The target is a putative cofilin/actin depolymerizing factor from Trypanosoma; the sequence shown may be one domain of it.

Target sequence: MAMSGVVVSDECIKALTDLRQKRCRYVMLHIIDQKNIAVKAVGERDATFQQFVDSIDKSSPCYAAYDFEYETNDGKRDKLILVSWNPDSGLPRTKMLYSSSRDALNAMTEGFQPIQANDVTELEFEDIVRKVKSHRQC

Starting binder, a 70-residue minibinder: QSEDFIIDIMFEIFDYLYKNGLLTEEDRREFKKFFKYYFKMENNGELDEEKFREFLEKFLELLEKVLRRN

This is the structural model for those sequences.
Amino acid sequence: MAMSGVVVSDECIKALTDLRQKRCRYVMLHIIDQKNIAVKAVGERDATFQQFVDSIDKSSPCYAAYDFEYETNDGKRDKLILVSWNPDSGLPRTKMLYSSSRDALNAMTEGFQPIQANDVTELEFEDIVRKVKSHRQC
Amino acid sequence: QSEDFIIDIMFEIFDYLYKNGLLTEEDRREFKKFFKYYFKMENNGELDEEKFREFLEKFLELLEKVLRRN
């Protein structure tokens, strides 16, 4: 068995391309009708990290692509990340649907750093900075 | 439908086993493959009564493997 049968919408592909080209700050994704990954929301370039976190429905799984900017000793860096938000409190069927469908995004998210988050502490800015820095310093 | 109810119970059982640390890594992979295939068949409209019985039998087989060990 390979994929869950979930496919990525054309609008999702366009939004992720816009993200790569720095036309937006983030793209929130969700699964519609158990069949399609679709765009739930797009954050403008001036969106803050807190606005991004606030846009996540904490009670339900989702995916979120974000053009993450952070500071290093050598200056400002950026990294495209893909957050898989899968809260422990979510409905078991919905949690499995999202975890089993994540690979449908692989082609559109090459080079994105995956970030798994199951509780809100894993969405804190400093936690994500730590994960992104550790990946780069290999 | 009663089939939808049974499927929901399968997800609940898996979630319980997972949360309580009762599954090996191999068990988790087998259940994930099972549920991926279920979603695929459901999305394609290929879940007739015979196919559903096959899924139920497979789920019970996976569950029995876990229960014998624990």

Every structure and every binding effect described here was predicted by computation; none was measured in a laboratory.

## Design 1: positions 40 and 55

The first design carried two substitutions in the binder, K40→Y and F55→L. K40 sat in the second helix, where its backbone hydrogen-bonded to the backbone of target residue S4. F55, in the third helix, had no steady contact with the target.

Together, the K40→Y and F55→L changes seemed to help in the predictions, and this design became the new parent. Y40 kept the backbone hydrogen bond to S4 and also lay against the target's M3 and S4. Nearby, the binder's Y38 now touched target R93. A likely reason is that an aromatic ring offered M3 more nonpolar surface than lysine did. L55 still touched nothing on the target, and its share of the gain could not be separated out.

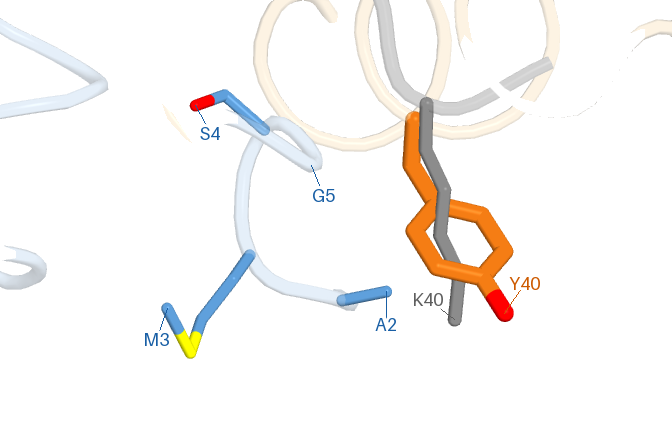
The close-up shows K40→Y beside target residues M3 and S4, with the old side chain in gray, the new one in orange and the target in blue. These views use one predicted model apiece and draw its polar contacts as dashes; only those that persist from model to model count as bonds in the text.

## Design 2: positions 36, 42 and 43

Three substitutions were made along the second helix: K36→R, E42→A and N43→M. In the parent, K36 rested on target S100 and formed a salt bridge with D103. E42 paired with target R93 and hydrogen-bonded to Q34. The side chain of N43 hydrogen-bonded to the backbone of S4 and Q34 and also touched K35.

Relative to the parent, the triple substitution was predicted to bind much worse, so the parent stayed in place. The model gave no dependable placement for the new side chains, which leaves no new contacts to read. The probable cause was lost polar pairing: alanine cannot replace glutamate's charge, and methionine cannot replace asparagine's hydrogen bonds. How much each of the three mattered is unknown.

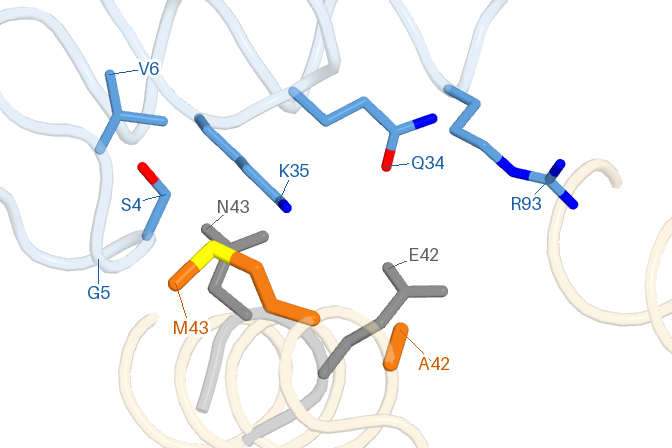
The close-up shows N43→M and E42→A near target residues S4, Q34, K35 and R93.

## Design 3: positions 34 and 39

This design combined F34→S and F39→Y, both in the second helix. F34 had no steady contact with the target. F39 was buried against target residues S4, Q34, M96 and L97.

Entry for F34→S with F39→Y; relative to the parent, predicted binding deteriorated sharply, and the parent was kept. No reliable bound arrangement emerged, so the fate of F39's contacts cannot be described. One possibility is that tyrosine's added hydroxyl was poorly tolerated in a largely nonpolar contact. Serine at 34 was also a drastic loss of size and greasiness, and the two effects were not separated.

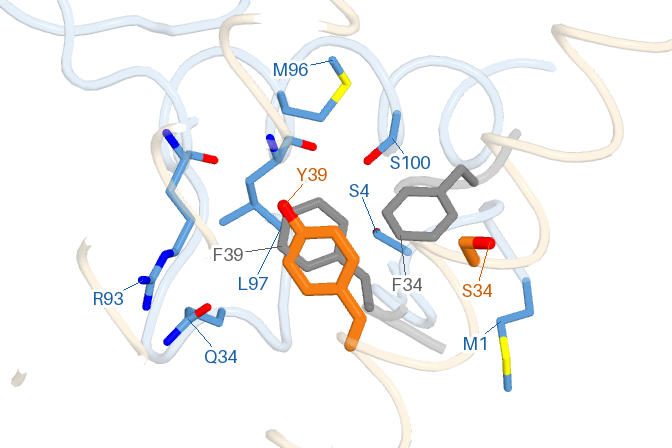
The close-up shows F39→Y and F34→S with target residues S4, Q34, M96 and L97.

## Design 4: positions 15, 38 and 43

Here the substitutions were D15→N, Y38→H and N43→S. D15, in the first helix, lay against target P92 and formed a salt bridge with K95. Y38 touched and hydrogen-bonded to target R93. N43 again held the backbone of S4 and Q34.

The combined change seemed to hurt badly in the predictions, and the parent was unchanged. The modelled complex was too uncertain to show what replaced the old contacts. Asparagine is neutral, so it could not have kept the charge pairing with K95, which probably contributed. The other two substitutions may have mattered just as much.

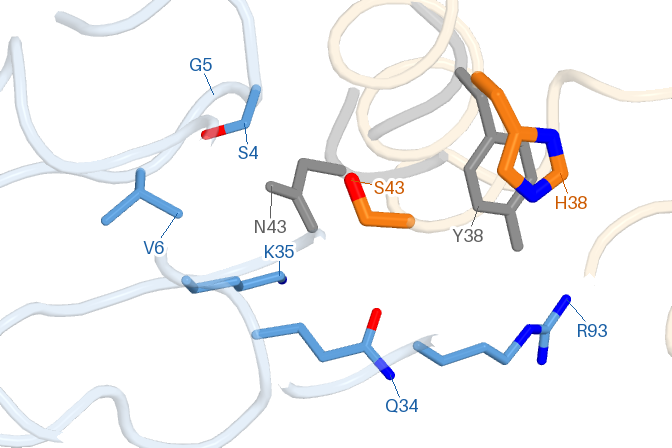
The close-up shows N43→S and Y38→H near target residues S4, Q34, K35 and R93.

## Design 5: positions 34, 40 and 42

The next design carried F34→I, Y40→Q and E42→L. F34 made no steady target contact. Y40 covered target M3 and S4 while its backbone bonded to S4, and E42 bridged to R93 and hydrogen-bonded to Q34.

Relative to the parent, this combination was predicted to bind worse, and it was not carried forward. Q40 kept the backbone bond and its contact with S4 but no longer reached M3. L42 only grazed Q34 and R93. Elsewhere, the binder's K32 lost a hydrogen bond to the backbone of S99, K36 lost its salt bridge with D103, and F39 lost its contact with Q34. Leucine's lack of charge plausibly explains the missing bridge to R93, though three substitutions share the result.

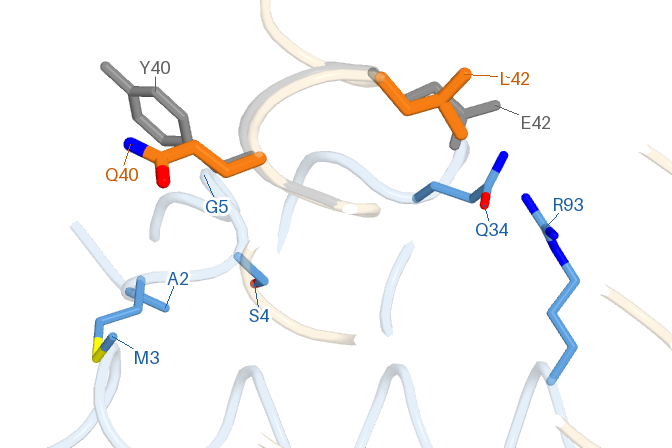
The close-up shows Y40→Q and E42→L with target residues M3, S4, Q34 and R93.

## Design 6: positions 12 and 40

Two substitutions were tried, E12→T and Y40→V. E12, in the first helix, made only slight contact with target P92. Y40 still covered M3 and S4 and held its backbone bond to S4.

Entry for E12→T with Y40→V; relative to the parent, predicted binding deteriorated, and the parent remained. T12 touched P92 as lightly as before. V40 met S4 alone, without the backbone hydrogen bond. The binder's D4 gained a backbone hydrogen bond to R93, but Y38 lost its contact with R93 and E42 its salt bridge there. Valine's smaller side chain probably explains the lost reach to M3; the more distant changes have no clear cause.

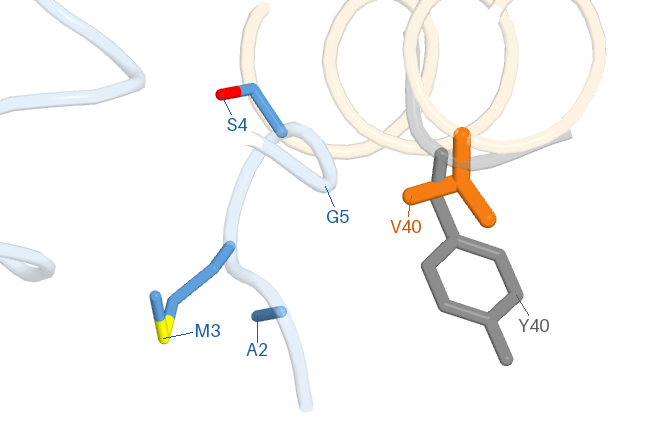
The close-up shows Y40→V beside target residues M3 and S4.

## Design 7: positions 33 and 34

K33→E and F34→I were neighboring substitutions in the second helix. Neither original residue had a steady contact with the target.

The K33→E and F34→I changes seemed to do nothing overall in the predictions, so the parent was retained. E33 brushed target M3, while I34 still touched nothing. The binder's K19 gained contact with target D88, and K32 lost its hydrogen bond to the backbone of S99. The flat result fits two positions at the margin of the interface, where even a reversal of charge was tolerated in this pairing.

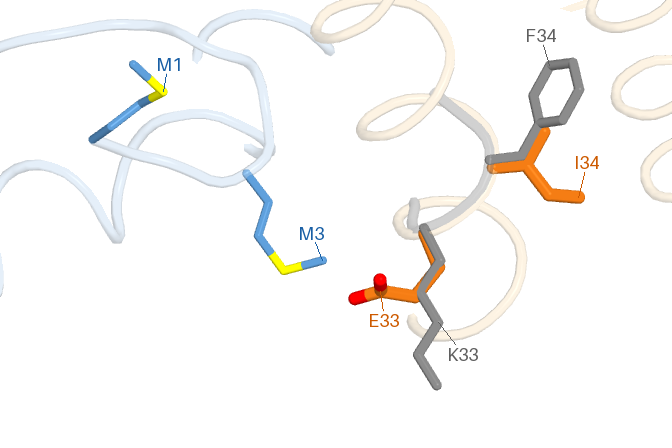
The close-up shows K33→E and F34→I near target residues M1 and M3.

## Design 8: positions 11 and 14

This design changed two phenylalanines in the first helix, F11→Q and F14→V. F11 lay against target P92, R93 and M96, and F14 against M96.

Relative to the parent, F11→Q with F14→V was predicted to bind far worse, and the parent stood. The model did not settle on a trustworthy interface. Glutamine is polar and valine is smaller than phenylalanine, so the pair probably gave up nonpolar contact around M96. Which loss weighed more cannot be told.

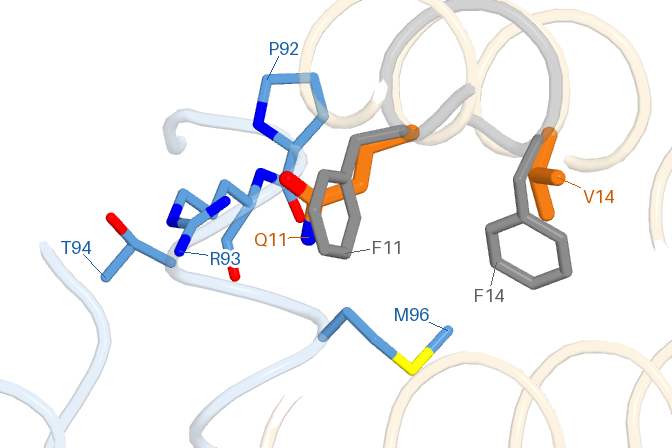
The close-up shows F11→Q and F14→V laid onto the earlier design's pose, with target residues P92, R93 and M96.

## Design 9: position 34

Here F34→M stood alone. As before, F34 had no steady contact with the target.

Entry for F34→M; relative to the parent, predicted binding persisted essentially unchanged, and the parent was kept. M34 also made no steady target contact. Exchanging one large nonpolar residue for another away from the target plausibly left the interface undisturbed.

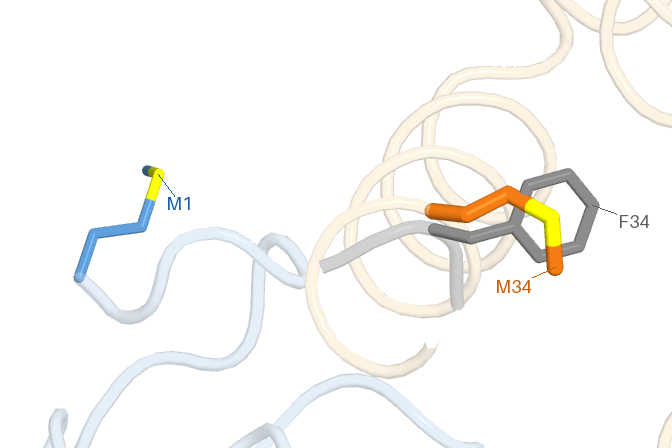
The close-up shows F34→M with target residue M1.

## Design 10: positions 39 and 42

The substitutions were F39→Q and E42→R. F39 filled the space against S4, Q34, M96 and L97, and E42 carried the salt bridge to target R93 and the hydrogen bond to Q34.

Together, these changes seemed to hurt severely in the predictions, and the parent was unchanged. There was no dependable interface to inspect. Arginine at 42 would have placed a positive charge near the target's own R93, where repulsion was likely. Polar glutamine was also a poor match for M96 and L97, and the two effects remain entangled.

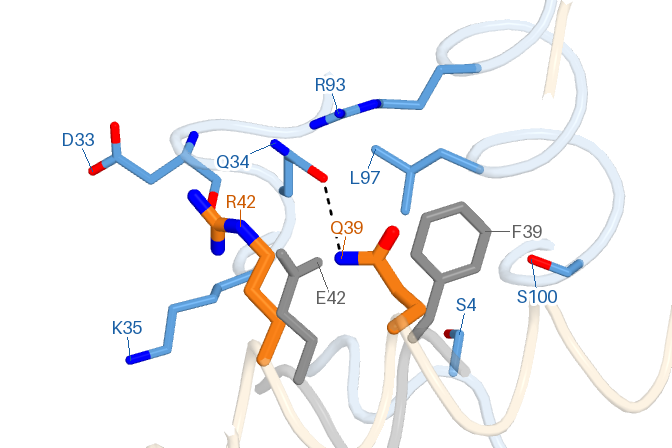
The close-up shows F39→Q and E42→R near target residues S4, Q34, R93 and L97.

## Design 11: position 11

F11→L was tested by itself. F11 touched target P92, R93 and M96 from the first helix.

Relative to the parent, F11→L was predicted to bind better, and it became the new parent. L11 touched the same three target residues. The binder's K36 gained contact with S4, while Y38 lost its contact with R93. Leucine kept the nonpolar character in a smaller side chain, which may have suited the space better, though the contacts alone do not prove it.

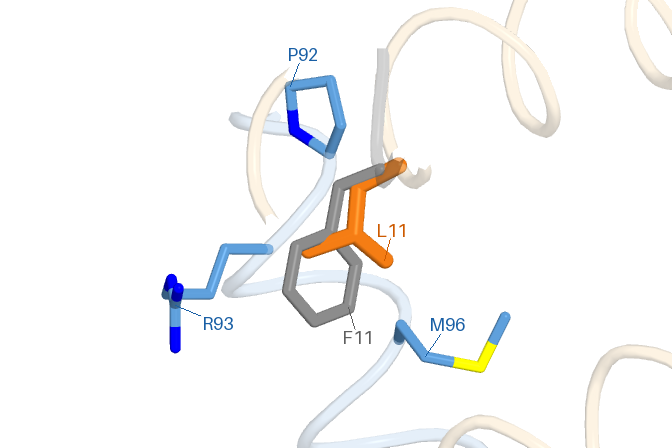
The close-up shows F11→L with target residues P92, R93 and M96.

## Design 12: positions 7 and 36

I7→M and K36→R were combined. I7, in the first helix, only brushed target R93. In the new parent, K36 touched M1, M3, S4 and S100 and formed a salt bridge with D103.

The I7→M and K36→R changes seemed to hurt in the predictions, and the parent remained. M7 brushed R93 just as I7 had. R36 kept contact with M3 and S100 but lost M1, S4 and the salt bridge with D103. Since arginine is also positive, charge alone does not explain this; its larger, differently shaped end group may have fitted less well.

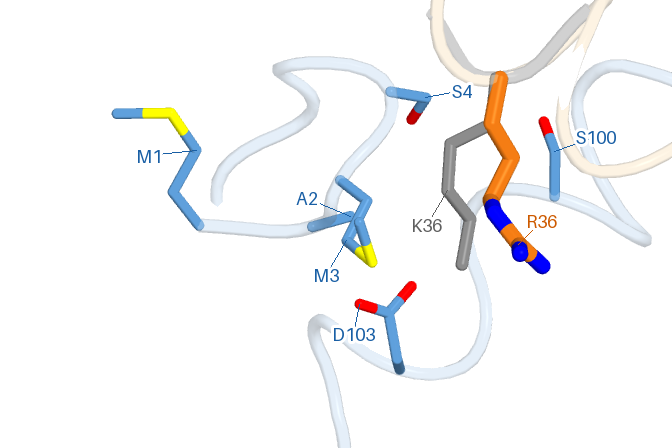
The close-up shows K36→R near target residues M3, S4, S100 and D103.

## Design 13: positions 35 and 43

This design paired F35→T with N43→E, both in the second helix. F35 lay against target M96. The side chain of N43 bonded to the backbone of S4 and Q34, and its own backbone bonded to K35.

Entry for F35→T with N43→E; relative to the parent, predicted binding deteriorated greatly, and the parent was retained. The new contacts could not be resolved with any confidence. Threonine is smaller and more polar than phenylalanine, so weaker nonpolar contact with M96 is one likely factor. The substitution at 43 may have been another.

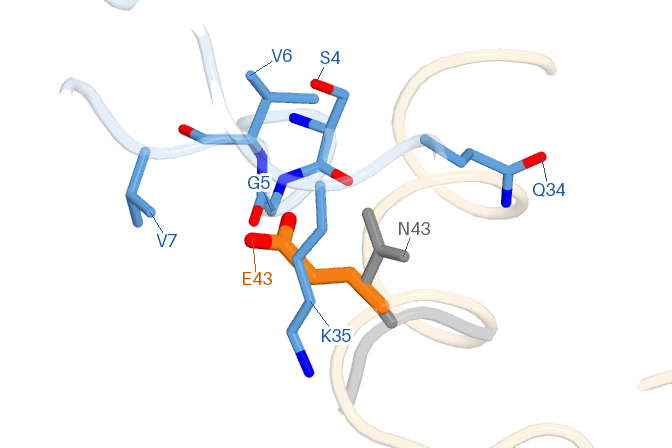
The close-up shows N43→E laid onto the earlier design's pose, with target residues S4, Q34 and K35.

## Design 14: positions 4 and 15

Two acidic residues of the first helix became aromatic: D4→Y and D15→Y. D4 barely reached target R93. D15 rested on P92 and held the salt bridge with K95.

The D4→Y and D15→Y changes seemed to hurt greatly in the predictions, and the parent stayed. Y4 now lay against R93. Y15 touched P92, K95 and M96 and hydrogen-bonded to the backbone of M96. Yet the binder's D8 lost its salt bridge with R93, and K19 lost its hydrogen bond to the backbone of D88. The added contact probably did not repay the loss of negative charge facing R93 and K95.

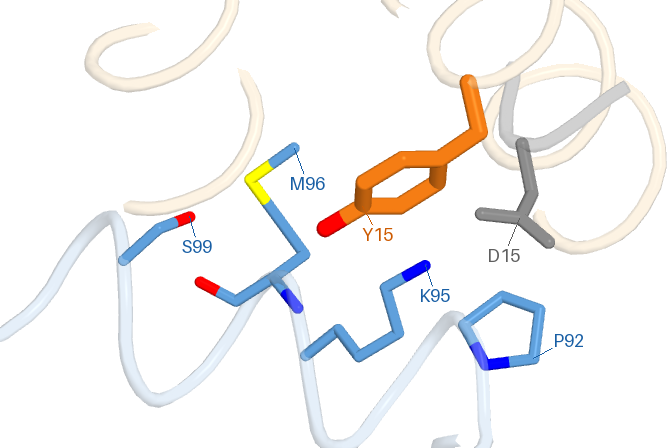
The close-up shows D15→Y with target residues P92, K95 and M96.

## Design 15: positions 7, 35 and 36

Three substitutions came together: I7→K, F35→M and K36→A. I7 grazed R93, F35 covered M96, and K36 combined several contacts around M3 with the salt bridge to D103.

Relative to the parent, this triple substitution was predicted to bind far worse, and it was set aside. No stable picture of the interface was available. Alanine could neither pair with D103 nor reach as far as lysine, and K7 put a positive charge near R93. Both are plausible contributors, with neither isolated.

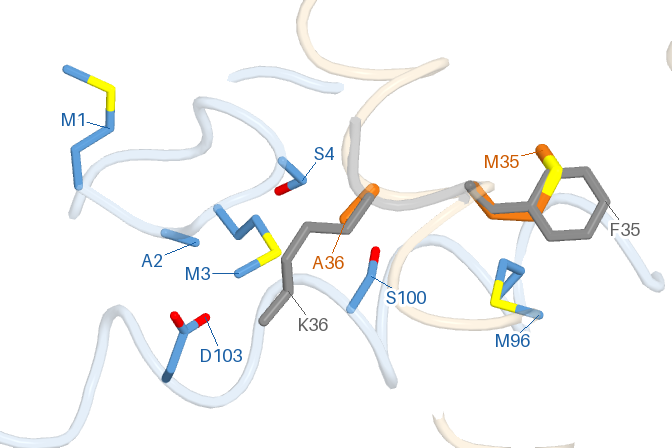
The close-up shows K36→A and F35→M near target residues M3, M96, S100 and D103.

## Design 16: positions 12 and 40

E12→V and Y40→L were introduced together. E12 made slight contact with target P92, and Y40 covered M3 and S4 while its backbone bonded to S4.

Entry for E12→V with Y40→L; relative to the parent, predicted binding persisted at about the same level, and the parent was kept. V12 still only skimmed P92. L40 kept the backbone bond and its contact with S4 but lost M3. Leucine's nonpolar bulk may have been an adequate stand-in for the ring, although a compensating effect from position 12 cannot be excluded.

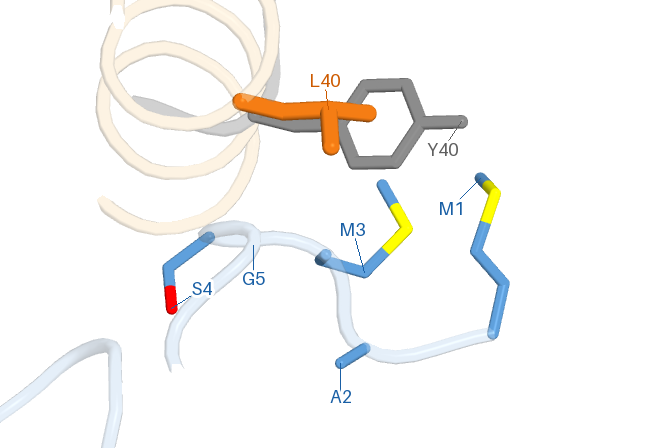
The close-up shows Y40→L with target residues M3 and S4.

## Design 17: positions 1, 4 and 64

The substitutions were Q1→P, D4→E and E64→R. Q1, in the leading loop, and E64, in the third helix, had no steady target contact. D4 just reached R93.

Together, these changes seemed to help in the predictions, and the design became the new parent. E4 now formed a backbone hydrogen bond to target R93, while P1 and R64 still touched nothing there. Position 4 kept its negative charge beside a positive residue, which fits the result. The contacts do not show whether the other two substitutions contributed.

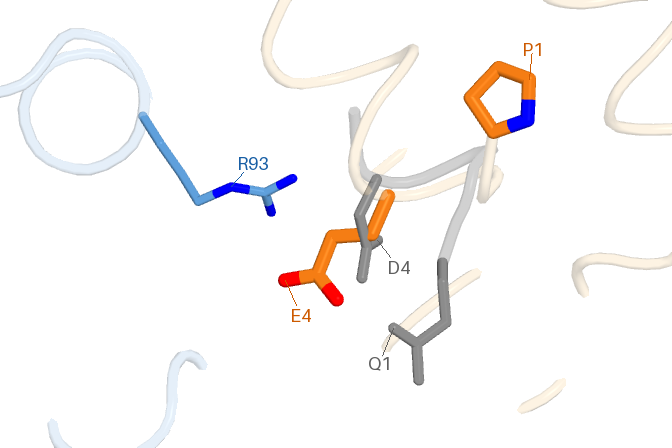
The close-up shows D4→E and Q1→P with target residue R93.

## Design 18: positions 11 and 35

The last design carried L11→M and F35→M. L11 lay against P92, R93 and M96, and F35 against M96.

Relative to the parent, L11→M with F35→M was predicted to bind far worse, and the parent was not replaced. M11 kept R93 and M96 but lost P92, while M35 still touched M96. The binder's F31 gained contact with M96, and N43 gained a hydrogen bond to Q34. E4 lost its backbone bond to R93, and K32 its bond to the backbone of S99. These mixed changes do not fully explain so large a drop.

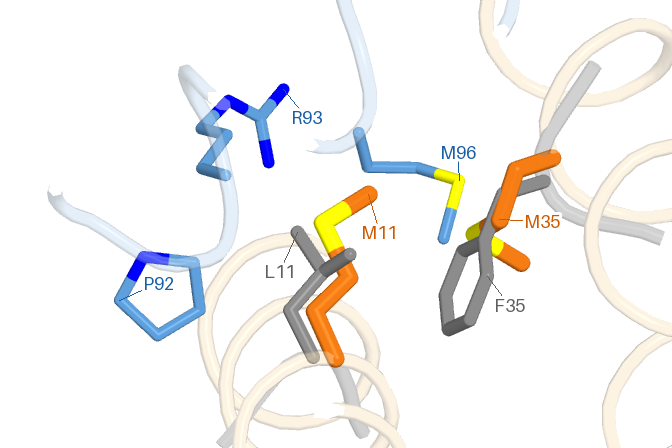
The close-up shows L11→M and F35→M around target residues P92, R93 and M96.

## The best design

The parent left standing was design 17, which carried Q1→P, D4→E, F11→L, K40→Y, F55→L and E64→R. It was predicted to bind far better than the starting binder, with a confidently modelled interface.

Final binder: PSEEFIIDIMLEIFDYLYKNGLLTEEDRREFKKFFKYYFYMENNGELDEEKFRELLEKFLELLRKVLRRN

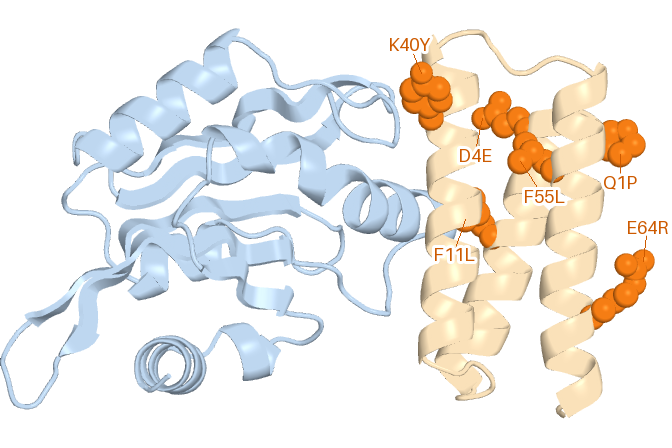
The whole final complex is shown with the target in pale blue, the binder in pale orange, and the side chains that differ from the start as orange spheres.

## What this target wants from a binder

The predictions favor a nonpolar core around target M96, supplied by binder positions 11, 14, 35 and 39. At 11, leucine was favored over phenylalanine in a direct comparison. Phenylalanine remained the best choice seen at 14, 35 and 39, but every alternative there was tested alongside another substitution.

Around that core, the predictions favor matched charge. Acidic residues at 4, 8, 15 and 42 suit target R93 and K95, although position 8 was never varied. Lysine at 36 suits D103, and neither arginine nor alanine did well in its place. Asparagine at 43 suits the exposed backbone of S4 and Q34; methionine, serine and glutamate all appeared in designs that fell sharply, always in company.

Position 40 favors a sizeable nonpolar side chain beside M3 and S4. Tyrosine and leucine fared well there, while glutamine and valine appeared in weaker designs. Position 34 is more forgiving: methionine alone was neutral.

The things to avoid are polar or shortened side chains facing M96, loss of negative charge near R93 and K95, and positive charge added beside R93. New contacts alone are no safe guide either, as the two tyrosines of design 14 showed.